Designing a nanobody against ribosomal protein S24e

The target is the 30S ribosomal protein S24e from a Euryarchaeota archaeon, a component of the small ribosomal subunit. The site lies along one of its helices and takes in the strands and loops nearby.

Target sequence: MQVIERKDNPLLDRVEIRFVWDHPNSSTPKLEEMVSAATKIEPGANSELVFVKDVSTRYGMPRTTGLALIYASEEAASIEPSYIVGRHNKFRGEDGASDEPAKPEEESQSTDEQEEGGDE

Starting nanobody: QVQLVQSGGGLVQAGGSLRLSCAASVRLDSISEMGWYRQAPGKQRELVADIFSSGGELYADSGKGRFTISRDNAKNTVYLQMNRLKPEDTAVYYCHAETLRYGGREAWGQGTQVTVSS

Modelled complex:
């Protein structure tokens, strides 16, 4: 993962990271992996308050781009739409952790990552 | 519980190379990510490199371009190749793993001293 742009947004109490993930000899990164990588890049980040969106993989290129939003608190994170929260909850917490949603790898191509809760 | 056994390390001259190894007690495909942290005396433990189950790699700036993380699934082992070592790379290096489960259980290796002399 390479950081293209880091923006501190004090009005929303979050950090906004534009990133590129090159995967020439690997599969497309999972949402959980992108969240983990963003958490490890940003000092003091809480992985449960990190949301990855705008994920896109260019056709014919082993390269994925995305946006990581890193919130300072649960209160700050409350502005995230419920469908985004739902996508991330599929790999968070200890309840239901063994579920295999159909499609973290499929987010590489489109705005389908905007789907509300349907990935159960 | 995942157990991590480290090998490699030791004393090397500046400009030299070392390869660290970390063997896991379970198959790597059950581990969501493995990687390396280091801690120099009087400093906080910091990320060095990470490799994800997808094969994606993450490098801290301190070793970028000099260090390469890799894995061998047949041996359940992750490697850190460290080239062009500098005295400031002197630290204890720890292997780290997280499982694929939510709230990820983590494991740490025993630590390996790397000393780079000028």
């Amino acid at each position: 993962m390479q950081v293209i742009e880091r923006k501190d947004n004090p009005l929303l109490d979050r950090v906004e990271i534009r990133f590129v993930w090159d995967h020439p000899n690997s599969s497309t990164p999972k949402l959980e992996e992108m969240v983990s990588a963003a958490t490890k890049i940003e000092p003091g980040a809480n992985s449960e308050l990190v949301f990855v969106k705008d994920v896109s993989t260019r056709y014919g290129m082993p390269r994925t781009t995305g946006l990581a939003l890193i919130y300072a608190s649960e209160e700050a994170a409350s502005i995230e739409p419920s469908y985004i929260v739902g996508r991330h909850n599929k790999f968070r917490g200890e309840d239901g952790a063994s579920d295999e949603p159909a499609k973290p790898e499929e987010e590489s191509q489109s705005t389908d990552e905007q789907e509300e809760g349907g990935d159960e | 519980q995942v157990q991590l056994v480290q090998s490699g390390g030791g004393l090397v001259q500046a400009g030299g190379s070392l390869r660290l190894s970390c063997a896991a007690s379970v198959r790597l495909d059950s581990i969501s990510e493995m990687g390396w942290y280091r801690q120099a005396p009087g400093k906080q433990r910091e990320l060095v490199a990470d490799i994800f189950s997808s094969g994606g790699e993450l490098y801290a700036d301190s070793g970028k371009g000099r260090f390469t993380i890799s894995r061998d699934n047949a041996k359940n082992t992750v490697y850190l190749q460290m080239n062009r070592l500098k005295p400031e790379d002197t630290a204890v290096y720890y292997c780290h793993a997280e499982t694929l489960r939510y709230g990820g259980r983590e494991a740490w290796g025993q630590g390996t001293q790397v000393t780079v002399s000028s």

All structures and outcomes here are computed rather than measured, with the effect of each change inferred from how a prediction rates the interface. Numbering runs sequentially along each chain and follows no antibody scheme. Target residues are labelled as such, and all others belong to the nanobody.

In the starting model, CDR2 supplies most of the contact. F52 and L58 rest against the helix, S53 and S54 hydrogen-bond to target E33, and the backbone of E57 pairs with that of target M1. The nanobody's own E33, in CDR1, joins D50 in forming salt bridges to target K40, while Y102 in CDR3 reaches target R92 and G93. This is the initial working design, and each variant is built from and compared with the working design of the moment.

1. The first variant is S32P+S54G+L58I+Y102M. S32 grazes target E33, S54 hydrogen-bonds to target S27 and E33, L58 lies against target A37, K40 and I41, and Y102 meets target R92 and G93. Predicted binding is much weaker, and the nanobody cannot be placed reliably. Removing the serine hydroxyl or constraining CDR1 with proline could contribute, but with all three loops altered, no single cause stands out.

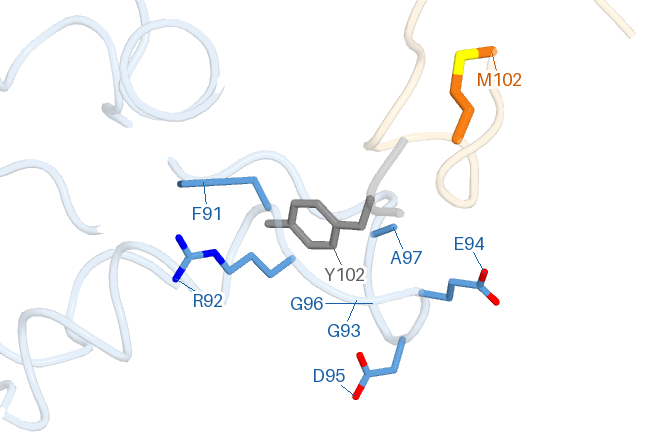
Y102M on the earlier pose near target F91, R92 and G93, with the old side chain gray, the new one orange and target residues blue. Each close-up shows one of several predicted models, with close polar atoms joined by dashes; only those that persist from model to model count as bonds in the text.

2. E33D+L58I shortens the CDR1 acid that bonds to target S36 and K40, and reshapes the leucine on the helix. The predicted effect is about neutral, so neither substitution is kept. D33 retains the salt bridge without the bond to target S36, while I58 keeps the leucine's contacts and adds target M1. S53 and S54 lose backbone hydrogen bonds, so gains and losses may cancel.

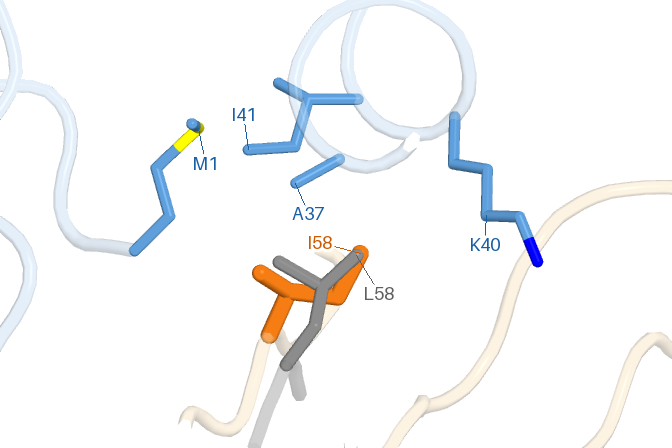
L58I beside target M1, A37, K40 and I41.

3. S54N+Y102F puts an amide in place of the serine bonded to target S27 and E33, and strips the hydroxyl from the tyrosine beside target R92. The predicted effect is strongly negative. No dependable pose emerges; asparagine may be too large for the serine's spot, though this pair does not separate the two changes.

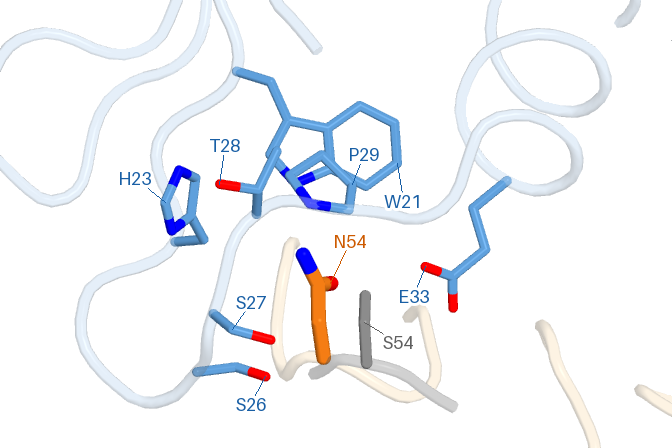
S54N near target S26, S27, P29 and E33.

4. G56S adds a small polar side chain in CDR2, where glycine only brushes target W21 and S26. Predicted binding is weaker, and the placement becomes uncertain. One possibility is that a hydroxyl is costly to bury beside the tryptophan ring and offers little packing in return.

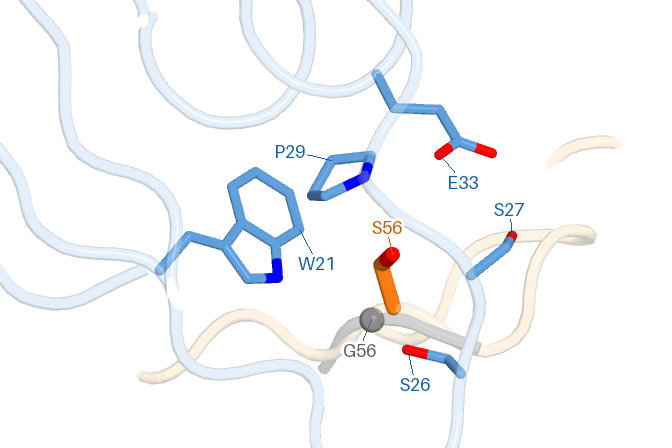
G56S near target W21, S26, P29 and E33.

5. F52L replaces the CDR2 ring that sits against target W21, E33 and A37. On its own, it makes predicted binding far weaker. There is no trustworthy structure to inspect, but leucine is also hydrophobic, which suggests that this position needs the reach or flat face of an aromatic ring.

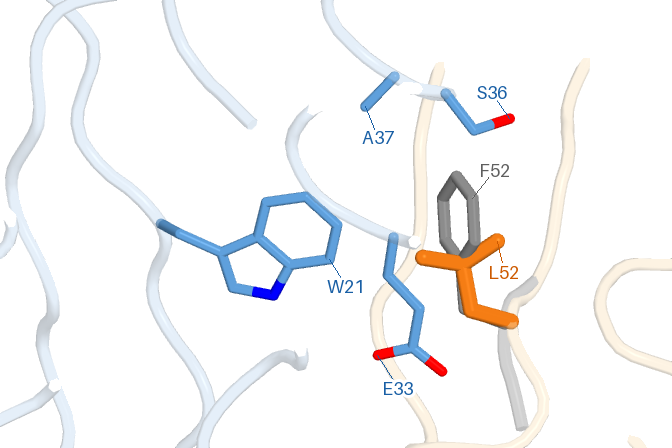
F52L on the earlier pose, with target W21, E33, S36 and A37.

6. G56L gives a branched hydrocarbon side chain to the glycine near target W21 and S26. Predicted binding is stronger, and this becomes the working design. L56 nestles among target W21, H23, S26, P29 and E33, probably burying nonpolar surface that glycine and serine cannot cover. The pose shifts, so that E57 gains a backbone hydrogen bond to target W21 and L58 reaches target M1. S53 loses its bonds to target E33, and S54 its backbone bond to target S27, a price the new packing apparently outweighs.

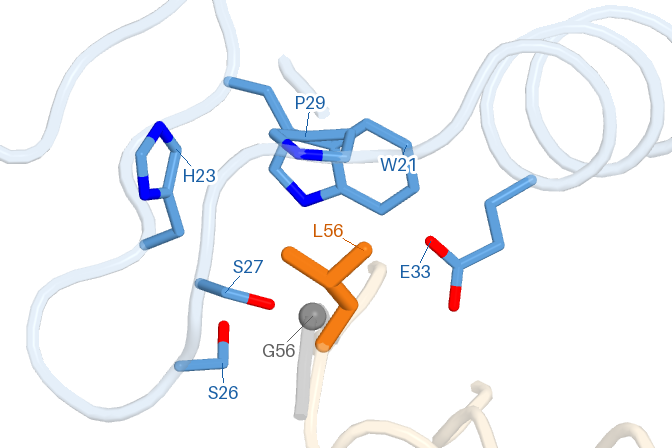
G56L among target W21, H23, S26, P29 and E33.

7. F52L+L56I changes two neighbors of target W21: the ring, which now also touches target E33 and S36, and the newly installed leucine. The result is a large negative predicted effect, with no reliable pose. F52L is damaging alone in variant 5 and could account for this, leaving isoleucine's own effect unknown.

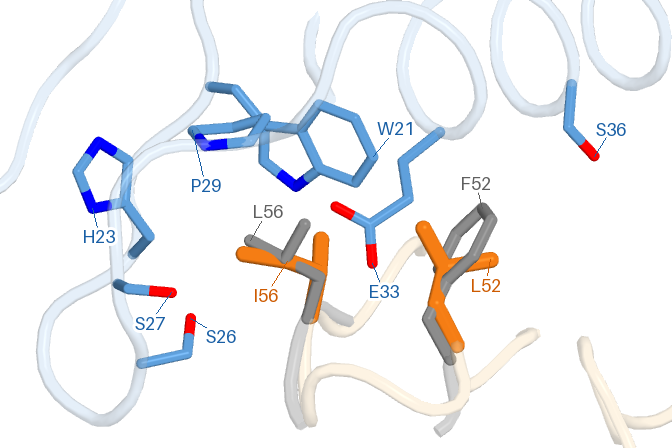
F52L+L56I on the earlier pose, with target W21, H23, P29 and E33.

8. Next comes E33H+G55A+L58F+R101Y. The nanobody's E33 bonds to target S36 and K40, G55 skims target S26, L58 contacts target M1 and the helix, and R101 has no lasting partner. Predicted binding is much weaker and the arrangement is unresolved. Losing an acid beside the lysine and crowding position 58 are both plausible causes.

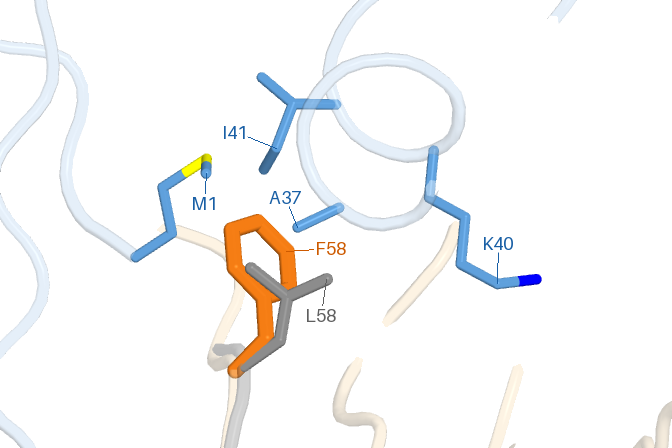
L58F on the earlier pose, with target M1, A37, K40 and I41.

9. S54D places an acid where serine hydrogen-bonds to target E33. Its predicted effect is sharply negative. Although no firm pose is available, the chemistry suggests a reason: charged aspartate cannot donate a hydrogen bond as the hydroxyl does, and it would repel the glutamate.

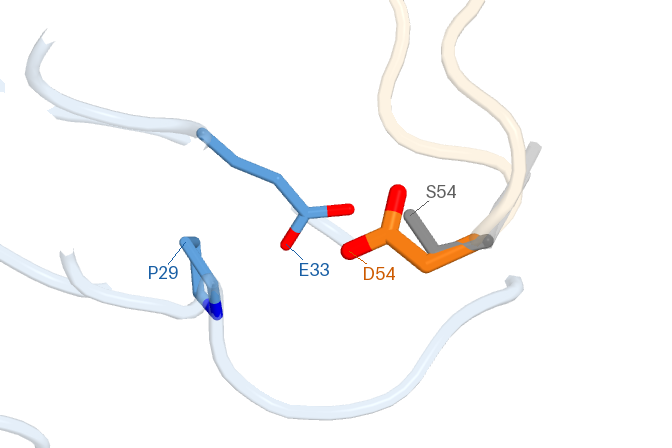
S54D on the earlier pose, with target P29 and E33.

10. G55N+L58W enlarges both the glycine at the edge of target S26 and the leucine against target M1, A37, K40 and I41. Far weaker predicted binding follows, without a convincing placement. Tryptophan may not fit the leucine's space, or the CDR2 turn may depend on glycine's flexibility.

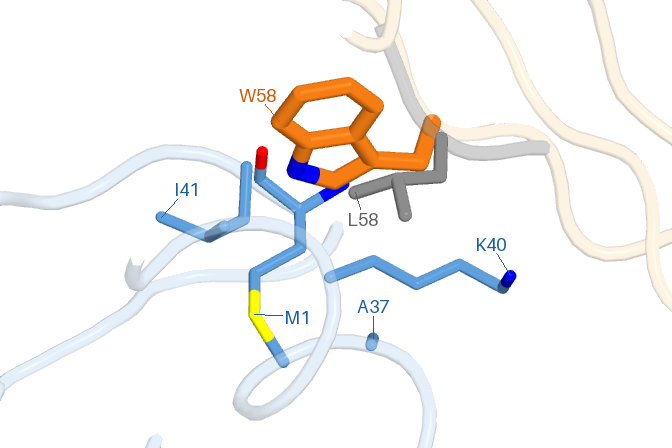
L58W on the earlier pose, with target M1, A37, K40 and I41.

11. D50T+F52L+L58F+L100K alters the aspartate now resting on target K40, the ring and leucine along the helix, and a CDR3 leucine with no regular contact. The predicted effect is strongly negative, and the complex is poorly defined. Because F52L is present again, the result says little about the other substitutions.

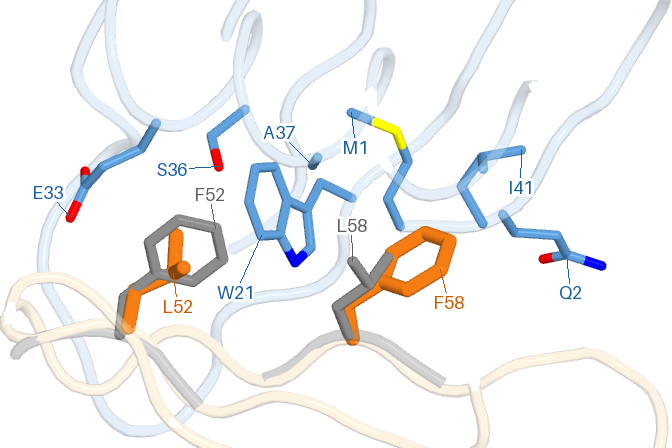
F52L+L58F on the earlier pose, with target M1, W21, A37 and I41.

12. In E33R+D50Y+F52Y+R101K, two acids next to target K40 are replaced, the ring on target W21 gains a hydroxyl, and the unengaged R101 becomes lysine. Predicted binding is again much weaker, with no settled pose. Charge is a likely factor, since the target lysine would lose two acidic neighbors and face an arginine.

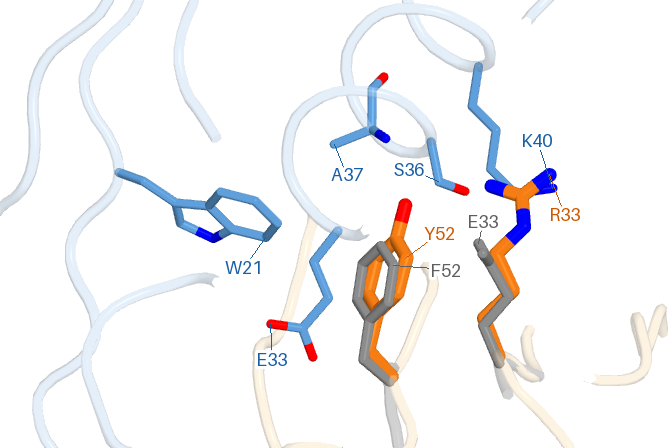
E33R+F52Y on the earlier pose, with target W21, S36 and K40.

13. F52H+L56M+E57V+E98W changes both side chains pressed against target W21, the residue whose backbone bonds to it, and a CDR3 glutamate that now forms a salt bridge with target K40. The predicted effect is large and negative. New contacts cannot be assigned, but disturbing the nonpolar patch and a charge pair together may remove too much support.

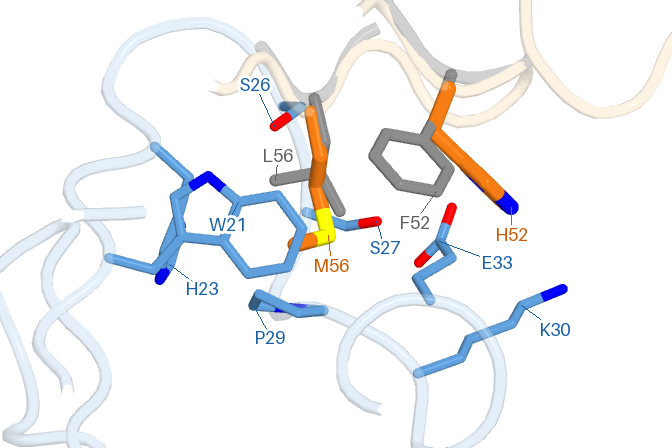
F52H+L56M on the earlier pose, with target W21, H23, P29 and E33.

14. E33D+F52Y shortens the acid bonded to target S36 and K40 and adds a hydroxyl to the ring against target W21, E33 and S36. The predicted effect is positive, and both join G56L in the working design. D33 keeps the salt bridge but gives up target S36. Y52 preserves the ring's packing and hydrogen-bonds to target S36 and the backbone of target A37, while E57 regains its backbone pairing with target M1. Since E33D is part of a neutral pair in variant 2, the tyrosine's new bonds are an appealing explanation, though neither substitution is tested alone.

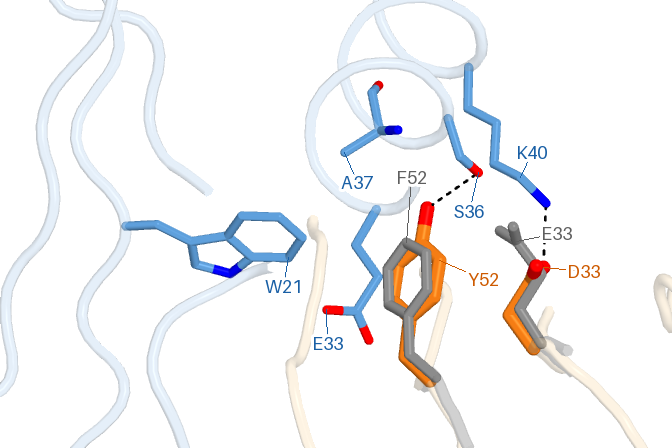
E33D+F52Y with target W21, E33, S36, A37 and K40.

15. D29S+Y102W changes a CDR1 aspartate and the CDR3 tyrosine, neither of which holds a steady contact in the current working design. Predicted binding is essentially unchanged, and the pair is not carried forward. The pose moves, but neither new residue engages the target consistently, which may be why it matters so little.

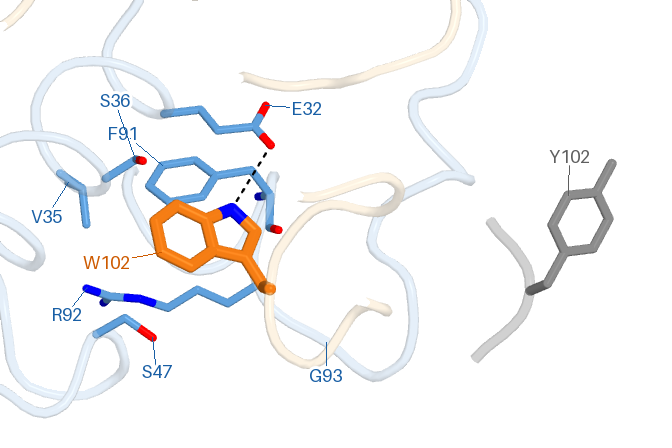
Y102W near target E32, V35, F91 and R92, with the old binder laid onto the new pose.

16. Y52R+L58F replaces the tyrosine bonded to target S36 and A37, along with the leucine lying between target M1 and the helix. Predicted binding comes out far weaker, and the pose is unreliable. Flexible, charged arginine is probably a poor stand-in for the ring, and phenylalanine may be too bulky at position 58.

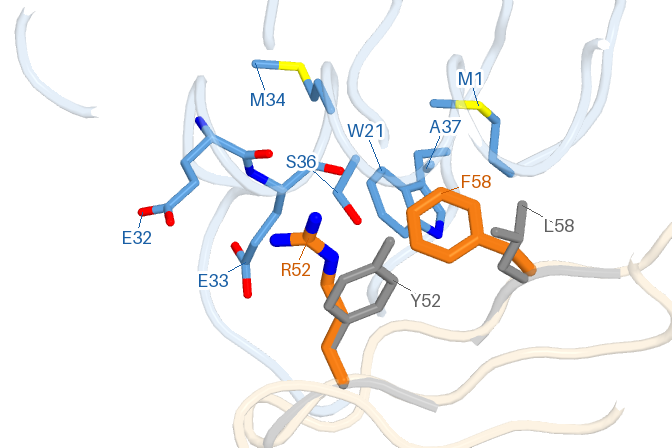
Y52R+L58F on the earlier pose, with target M1, W21, E33, S36 and A37.

17. S54N+R105K exchanges the serine bonded to target E33 and a CDR3 arginine with no stable partner. The predicted effect is strongly negative. The pose shifts, yet N54 still hydrogen-bonds to target E33 and K105 stays unengaged, so the contacts do not explain the loss. It does match the other variants that replace S54.

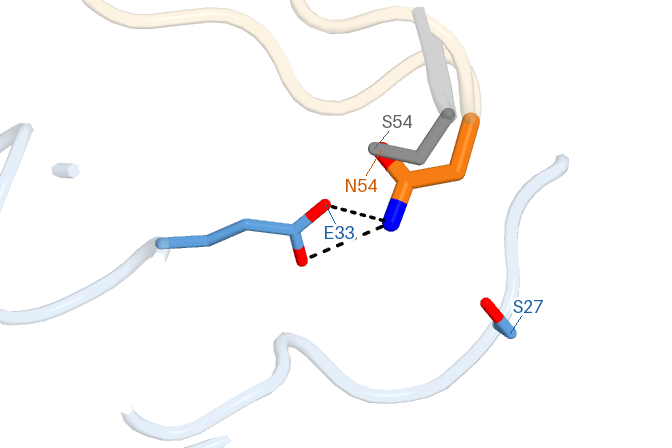
S54N beside target S27 and E33.

18. S32R+T99G+Y102W+R105P changes one CDR1 and three CDR3 residues, none in steady contact with the target. Predicted binding is stronger, and all four enter the working design. R32 forms a salt bridge with target E32 and a hydrogen bond to target S36, although it sits near the like charge of target K40. W102 lies against target E32, V35, S47, F91 and R92 and hydrogen-bonds to target E48. Framework Y37 also gains a bond to target K40. The same tryptophan finds no lasting contact in variant 15, so its setting seems to matter: G99 and P105, themselves unengaged, may reshape the loop to present it. The gain belongs to the combination.

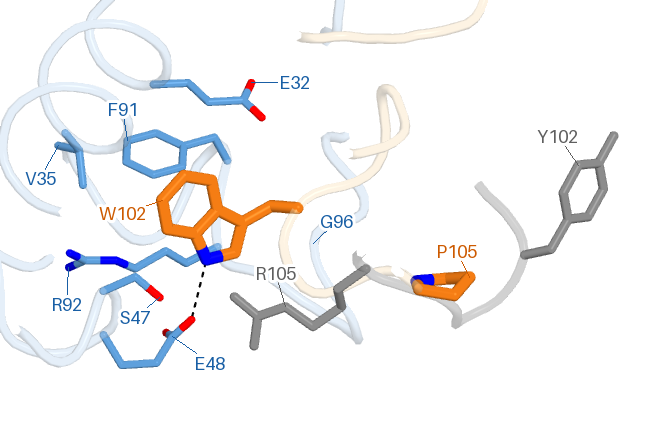
Y102W+R105P with target E32, V35, E48, F91 and R92, the old binder laid onto the new pose.

19. R32P+L56P+L58Y+G103V replaces the arginine paired with target E32, the leucines on target W21 and the helix, and a glycine that lightly touches target G96. Predicted binding is much weaker, with no credible pose. The prolines would remove a salt bridge, cut back packing and perhaps distort their loops, though the added bulk at the other positions could also contribute.

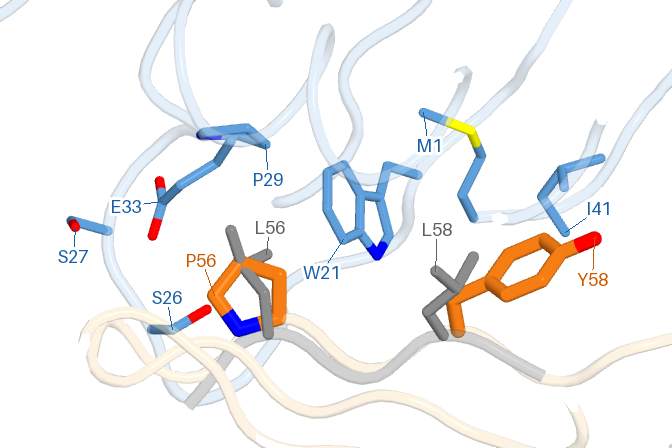
L56P+L58Y on the earlier pose, with target M1, W21, P29 and I41.

The best design overall is variant 18, which carries S32R+E33D+F52Y+G56L+T99G+Y102W+R105P. Its predicted binding is far stronger than that of the starting nanobody, and its interface is modelled with confidence.

Final sequence: QVQLVQSGGGLVQAGGSLRLSCAASVRLDSIRDMGWYRQAPGKQRELVADIYSSGLELYADSGKGRFTISRDNAKNTVYLQMNRLKPEDTAVYYCHAEGLRWGGPEAWGQGTQVTVSS

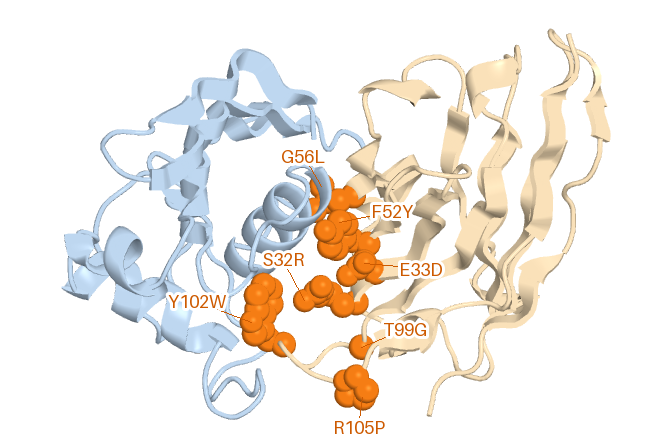
The final complex, with the target pale blue, the binder pale orange and side chains that differ from the start as orange spheres.

The predictions favor a binder whose CDR2 covers target W21 and the adjacent helix. That means an aromatic ring at position 52, where tyrosine can also hydrogen-bond to the helix, a leucine at 56 to fill the space by target W21 and P29, and a small hydrogen-bond donor, serine, at 54 facing target E33. Position 58 suits a medium aliphatic side chain, with leucine retained and isoleucine apparently tolerated.

Around this core, they favor acids at 33, 50 and 98 surrounding target K40. The interface extends further with arginine at 32 opposite target E32 and tryptophan at 102 against target V35 and F91, when these come with G99 and P105. The clearest things to avoid are leucine at 52, aspartate at 54 and serine at 56, each of which weakens predicted binding alone. On the less direct evidence of combined substitutions, the predictions also disfavor aromatics at 58, replacing G55, prolines at 32 or 56, and removing the acids around target K40.